# Shaping a nanobody against a Prevotellaceae UPF0102 protein

The target is the UPF0102 protein SAMN04487827_0766 from Prevotellaceae, or possibly one domain of it. The site spans the face of a helix near its N-terminus and a loop and strand near its C-terminus. Every structure and binding outcome here is a computational estimate, and none has been measured.

Target sequence: MAAHNELGRWGEEVASEFLQHQGYEILERDWKSGHHDLDIIATKGDTLVFVEVKTRRNRLYGAPEEAIDYKKRLALQSAINHYVKSHCAYANVRFDVISIVGMIGNNMPEIDHIMDVTLI

Starting nanobody (VHH) binder: ELQLVESGGGLVQAGGSLTVSCAASGRLSDYFLSGWSRQAPGKERELVAGILQSGKTHYADTVKGRFTISRDNAKNTLYLQMNSLKPEDTAMYYCAAASPTRSGGSIDYWGQGTQVTVSG

The two are predicted to dock like this:
């Protein structure tokens, strides 16, 4: 359904602007490496930050970072490793999740930026 | 704390046009997201339109092509131009803006609403 795809794109735009408002610089959106996609790659200071954006109706399924299954976690780690090896060295590397709840049809979104999430 | 005051609501014939306005006590451009929601009696509030700090916009499918959100940064005012109005557009229209919190979430500021009634 067209509305679902558009909402996902809007969620990523919201997340990107949320990050920029907090001093992040966006390097990449939807970065592809073979079979791996990274939603947002950004920097803040000397830290390289990889961000997964999750758009949801509600929080019935626990914390957003807990919804990333093991196979997805491996894929994300592989894509992050690929980017780091093929780009300039950074002092720190971090994986974050941005959860956007409620934006789909009822309210201004609730945004949670969960920093430094362990993938493995 | 941001204060938001809506105005411009009223009674309009189906097929007609109306603009609602939202005056802000602070700089709307300092909020990464602002927009309009509406609530008809007995229904859930729904997002109608959003505008990002960059100026990128999003519309609910039910109003796309008929409604236009805009922001006048000099006047700290958010607008919703509503064309081709239908009885289904009858609702209380609320202005909102969102800011990040220090804990990585977001906080919303809401107005009190302005009533739009479309007679058919």
């Amino acid at each position: 359904m067209a509305a679902h795809n558009e909402l996902g794109r809007w969620g990523e735009e919201v997340a990107s602007e949320f990050l920029q408002h907090q001093g992040y610089e966006i390097l990449e959106r939807d970065w592809k490496s073979g079979h791996h996609d990274l939603d947002i790659i950004a920097t803040k200071g000397d830290t390289l930050v990889f961000v997964e954006v999750k758009t949801r109706r509600n929080r019935l399924y626990g914390a957003p970072e807990e919804a990333i299954d093991y196979k997805k976690r491996l894929a994300l780690q592989s894509a992050i490793n690929h980017y780091v090896k093929s780009h300039c060295a950074y002092a720190n590397v971090r994986f974050d999740v941005i959860s956007i709840v409620g934006m789909i049809g009822n309210n201004m979104p609730e945004i949670d930026h969960i920093m430094d999430v362990t993938l493995i | 704390e941001l204060q938001l005051v809506e105005s411009g609501g009223g009674l309009v014939q189906a097929g007609g046009s109306l603009t609602v306005s939202c005056a802000a006590s602070g700089r709307l451009s300092d909020y990464f997201l602002s927009g309009w929601s509406r609530q008809a009696p007995g229904k859930e509030r729904e997002l109608v339109a959003g505008i990002l700090q960059s100026g990128k916009t999003h519309y609910a499918d039910t109003v796309k092509g008929r409604f236009t959100i805009s922001r006048d940064n000099a006047k700290n005012t958010l607008y919703l131009q509503m064309n081709s109005l239908k009885p289904e557009d009858t609702a209380m229209y609320y202005c909102a803006a969102a800011s990040p919190t220090r804990s990585g979430g977001s906080i919303d500021y809401w107005g009190q609403g302005t009533q739009v009634t479309v007679s058919g």

Residues are numbered sequentially along each chain, not by an antibody scheme.

## CDR3 and CDR2 against the strand and helix

What do the binder edits T57H and S106D do to predicted binding? The effect is strongly negative, and the starting design stays. Binder T57 only grazes target W10, but S106 lies against target I111 and hydrogen-bonds to its backbone through both main chain and side chain. The variant cannot be placed reliably. Aspartate may be unwelcome beside an acidic strand, though either edit could be responsible.

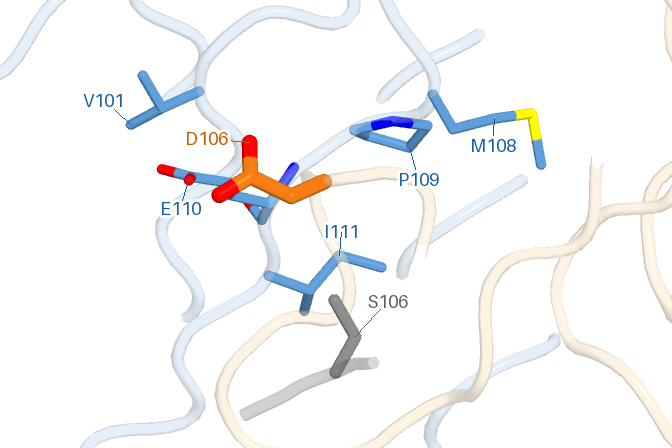
S106D, laid onto the earlier design's pose, with the old side chain gray, the new one orange and target P109, E110 and I111 blue. In every panel, a dashed line is a polar contact in that particular model; the discussion ignores those that don't recur across predictions.

Is P100I a gain, a loss or neutral? It is a predicted loss and is dropped. In CDR3, proline touches target F18, H21 and Q22, whereas isoleucine keeps only F18. Binder D30 and F32 also lose target H21, and binder G104 trades its backbone bond with target H113 for one with I111. The branched side chain probably unsettles the surrounding loops.

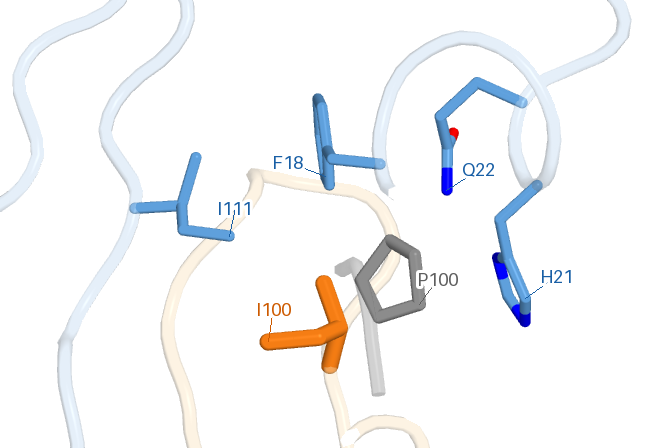
P100I beside target F18, H21 and Q22.

How do S54Y and A98W alter the interaction? It is predicted to be greatly diminished, so neither is kept. Binder S54 in CDR2 hydrogen-bonds to target E17, while A98 in CDR3 just brushes target M108. With aromatic rings at both positions, no dependable binding arrangement emerges. Crowding is plausible, but it cannot be assigned to one edit.

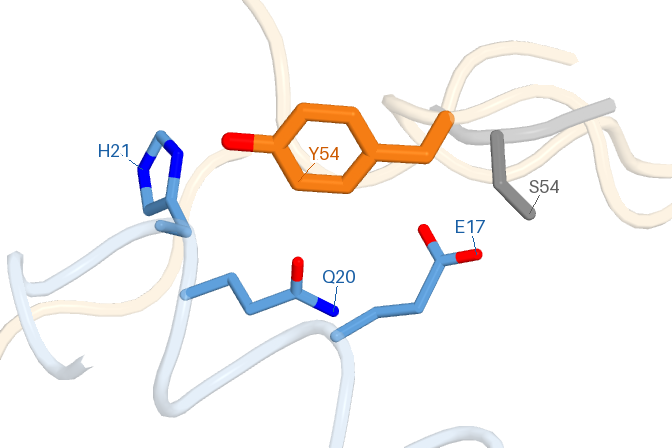
S54Y near target E17, Q20 and H21.

## CDR3 around target D112 and H113

What effect does G105R have on binding? The predicted effect is positive, making this the best design so far. Glycine makes only glancing contact with target F18, I111 and D112. Arginine lies against D112 and forms a salt bridge with it, an attraction that apparently outweighs having the positive target R59 nearby.

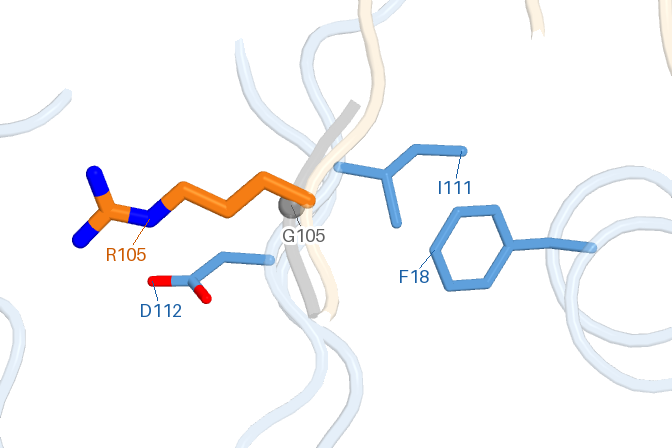
G105R with target F18, I111 and D112.

Does R105K count as a gain, a loss or neutral? It is computed to be about neutral, and arginine stays. Lysine preserves the salt bridge to target D112, shedding both the packing against it and the close approach to target R59. This suggests that a positive charge reaching D112 matters more than which side chain carries it.

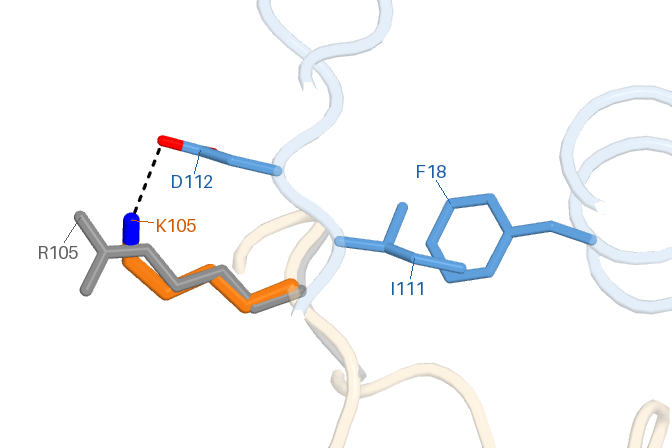
R105K with target F18, I111 and D112.

How does the interaction respond to A97I and G104K? It is diminished in the prediction, and both edits are dropped. Binder residue 97 skims target M108 before and after. Binder K104 retains glycine's backbone bond to target H113 and adds contact with M115, but neighboring R105 stops packing against target D112. The added bulk may disturb CDR3, though the edits are not tested separately.

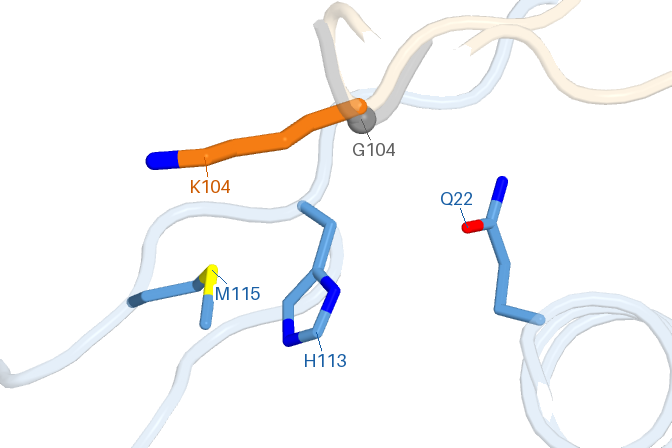
G104K among target Q22, H113 and M115.

## CDR2 on the helix face

What is the effect of L52V with H58V? It is roughly neutral for predicted binding, so the best design so far is unchanged. Binder L52 rests on target W10, E13, V14 and E17, and valine keeps all but E13. Binder V58 touches target W10, as histidine does, and also target I104. Smaller nonpolar side chains seem able to cover this patch adequately.

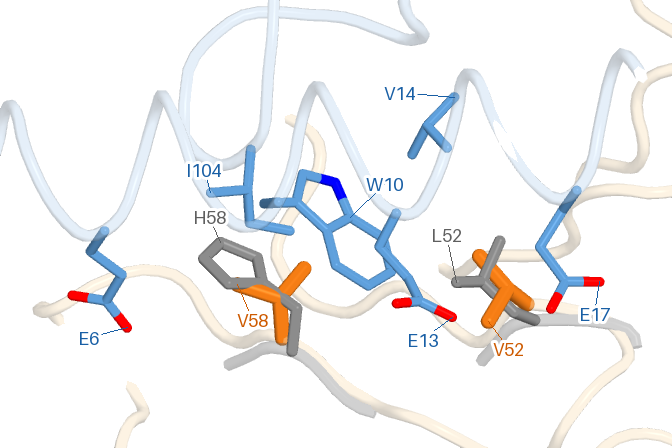
L52V and H58V against target W10, E13, V14, E17 and I104.

Is L52R a gain, a loss or neither? It is a large predicted loss and is set aside. Leucine covers target W10 and V14 along with parts of E13 and E17, while the arginine variant finds no reliable position on the target. Although the glutamates offer opposite charge, the likely cost is putting a long, charged group on the nonpolar patch beside them.

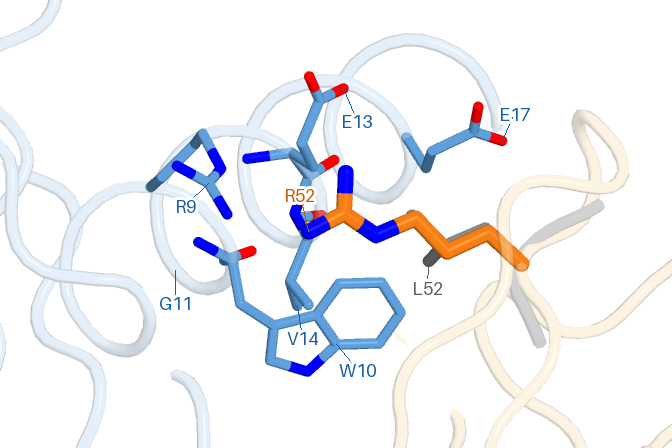
L52R, laid onto the earlier design's pose, with target W10, E13, V14 and E17.

How do Q53F and R105S change the interaction? The modelled interaction is sharply diminished, and neither edit stays. Binder Q53 hydrogen-bonds to target H21; phenylalanine instead leans on Q20 and H21, with a backbone bond to E17. Serine at binder 105 gives up the salt bridge to target D112 and scarcely reaches E110. The whole binder shifts, parting its L33 from target W10 and its L52 from target V14. The missing charge probably contributes, but Q53F may too.

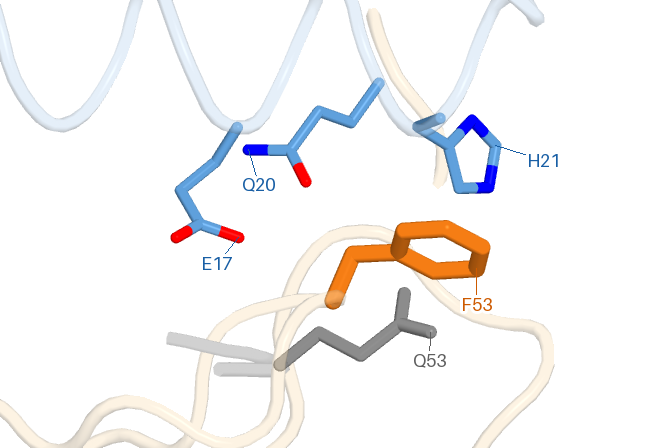
Q53F beside target E17, Q20 and H21.

## CDR3 along target M108 to I111, and CDR2

What do S99A and D108T do to binding? Their predicted effect is positive, and both join R105 in the best design so far. Binder residue 99 has no consistent target contact in either form. Binder T108 sits against target M108, as the aspartate does, while binder Q53 loses its hydrogen bond to target H21. No new contact explains the gain, though removing a charge beside nonpolar methionine may help.

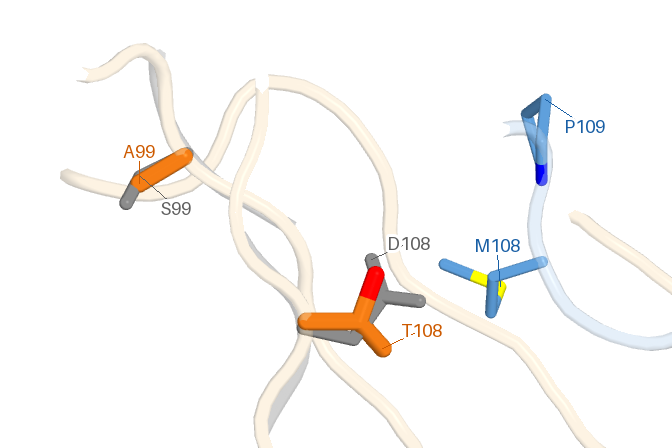
D108T and S99A near target M108 and P109.

Do S54N and S106G amount to a gain, a loss or no change? They give a predicted loss, so both serines stay. Binder N54 touches and hydrogen-bonds to target E17 but lacks serine's backbone bond to it. Binder G106 keeps the main-chain pairing with target I111 while losing the side-chain bond and packing. Either subtraction could account for the result.

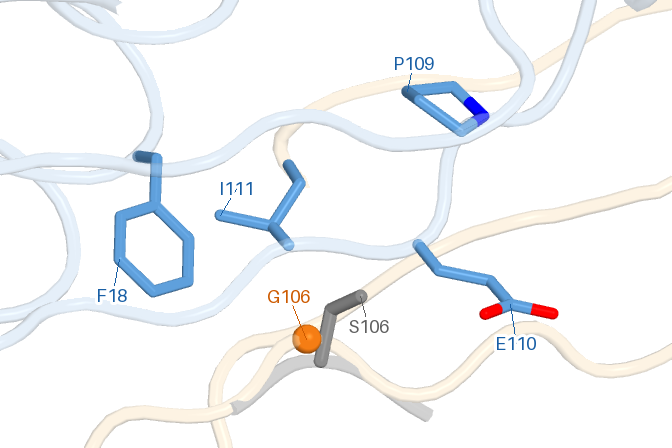
S106G with target F18, P109, E110 and I111.

What happens to the interaction with H58M and S106W? It is predicted to weaken greatly, and the pair is discarded. Methionine at binder 58 maintains contact with target W10. Tryptophan at binder 106 spreads over target F18, P109, E110 and I111 and bonds to the P109 backbone, but serine's hydrogen bonds to I111 disappear. Binder G104 also loses target H113, and binder P100 loses target H21 and Q22. The large ring appears to pry CDR3 from its backbone pairing.

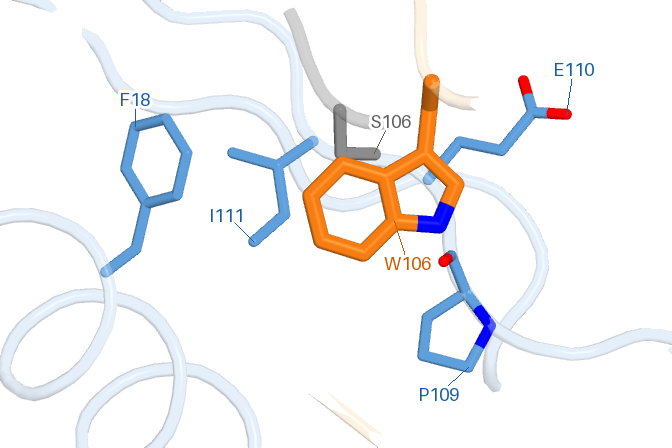
S106W against target F18, P109, E110 and I111.

What effect do L52K and S106Y have? The computed effect on binding is strongly negative, and neither is carried forward. The edits replace the leucine on target W10 and V14 and the serine bonded to target I111, and the resulting complex is too uncertain to read contacts from. Charge at binder 52 and bulk at 106 are both plausible causes, given the earlier trials.

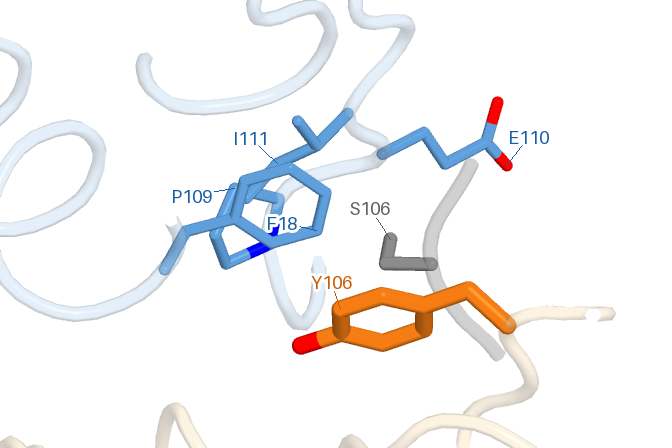
S106Y, laid onto the earlier design's pose, with target F18, P109, E110 and I111.

## Around target W10 and H21

Is Y31L with L52R a gain, a loss or neutral? It is a predicted loss and is not kept. In CDR1, Y31 grazes target H21, while leucine makes no lasting contact. Binder R52 forms salt bridges with target E13 and E17 but gives up W10 and V14, and binder S54 loses its backbone bond to target E17. The salt bridges seem a poor exchange for nonpolar packing. Why the drop is milder than with L52R alone is unclear, since the parent design also differs.

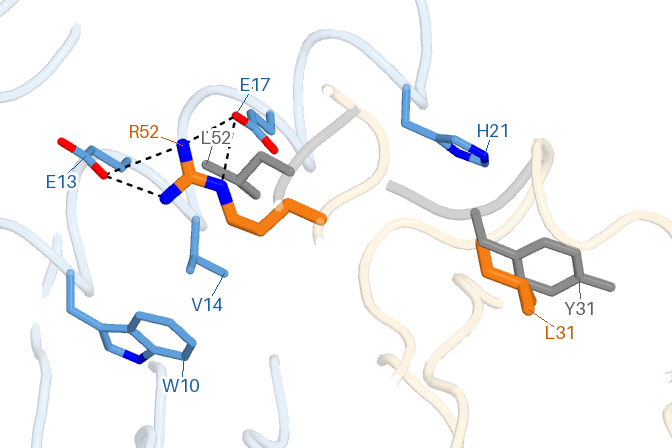
L52R and Y31L with target W10, E13, V14, E17 and H21.

How does G50K alter the interaction? It is much diminished in the model, so glycine stays. This CDR2 glycine lies just within reach of target W10. Lysine presses against that ring, and binder L33 loses contact with it. The likely problem is a long, charged side chain in a tight, nonpolar space.

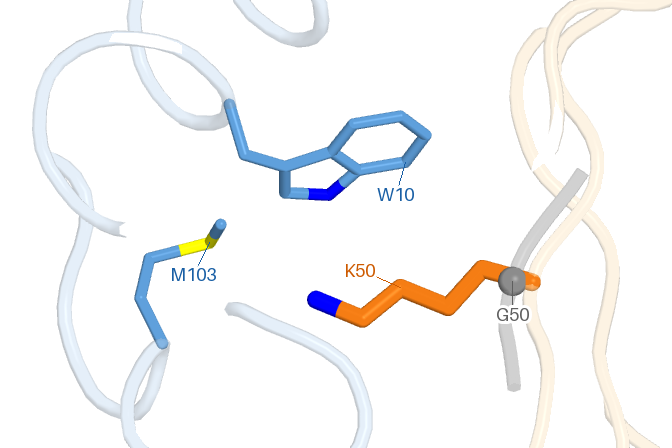
G50K beside target W10 and M103.

What is the effect of H58R with P100A? It is positive for predicted binding, and both edits enter the best design so far. Binder R58 keeps histidine's contact with target W10 and extends to L7. Binder A100 holds target F18 but lets go of H21 and Q22. Elsewhere, binder S29 gains a backbone bond to target H21, binder L47 meets target M108, and binder L33 leaves target W10. Arginine's reach may help, and alanine may fit where isoleucine does not, but neither edit can be credited alone.

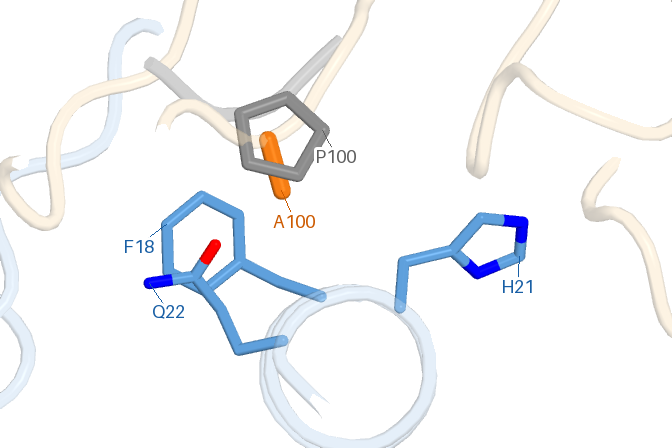
P100A near target F18, H21 and Q22.

## The whole interface

The best design overall carries G105R, S99A, D108T, H58R and P100A. Its predicted binding is far better than the starting design's, and its interface is modelled with confidence.

Final sequence: ELQLVESGGGLVQAGGSLTVSCAASGRLSDYFLSGWSRQAPGKERELVAGILQSGKTRYADTVKGRFTISRDNAKNTLYLQMNSLKPEDTAMYYCAAAAATRSGRSITYWGQGTQVTVSG

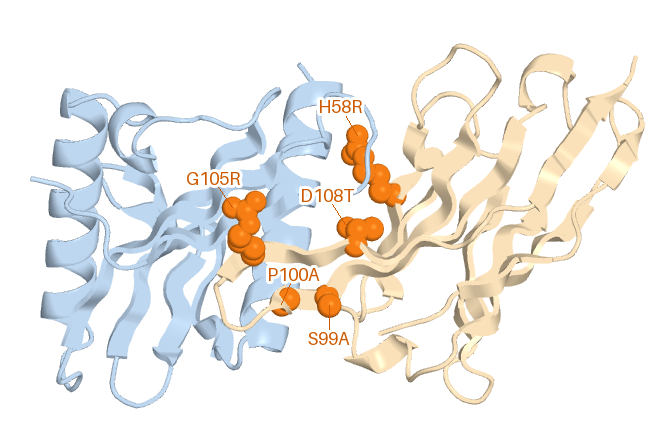
The final complex, with the target pale blue, the binder pale orange and side chains that differ from the start as orange spheres.

What does this target want from a binder? On the helix, the predictions favor nonpolar cover for target W10 and V14, from leucine or perhaps valine at binder 52. Binder 58 accepts more variety, with arginine in the best design. Binder F32 and the compact A100 cover target F18, while polar S54 and positive K56 and K64 meet target E17, E13 and E6, respectively.

Along the strand, they favor backbone pairing from binder G104 and S106 to target H113 and I111, with arginine or lysine at binder 105 facing target D112. In the best design, uncharged binder L33, L47, A96, T108 and W110 surround target M108.

The predictions argue against lysine at binder 50, positive charge at 52 and isoleucine at 100. They also favor keeping serine at 54 and 106, although every replacement there comes with a second edit. Added contacts are best avoided when they cost the backbone pairing on the strand or the nonpolar cover on the helix.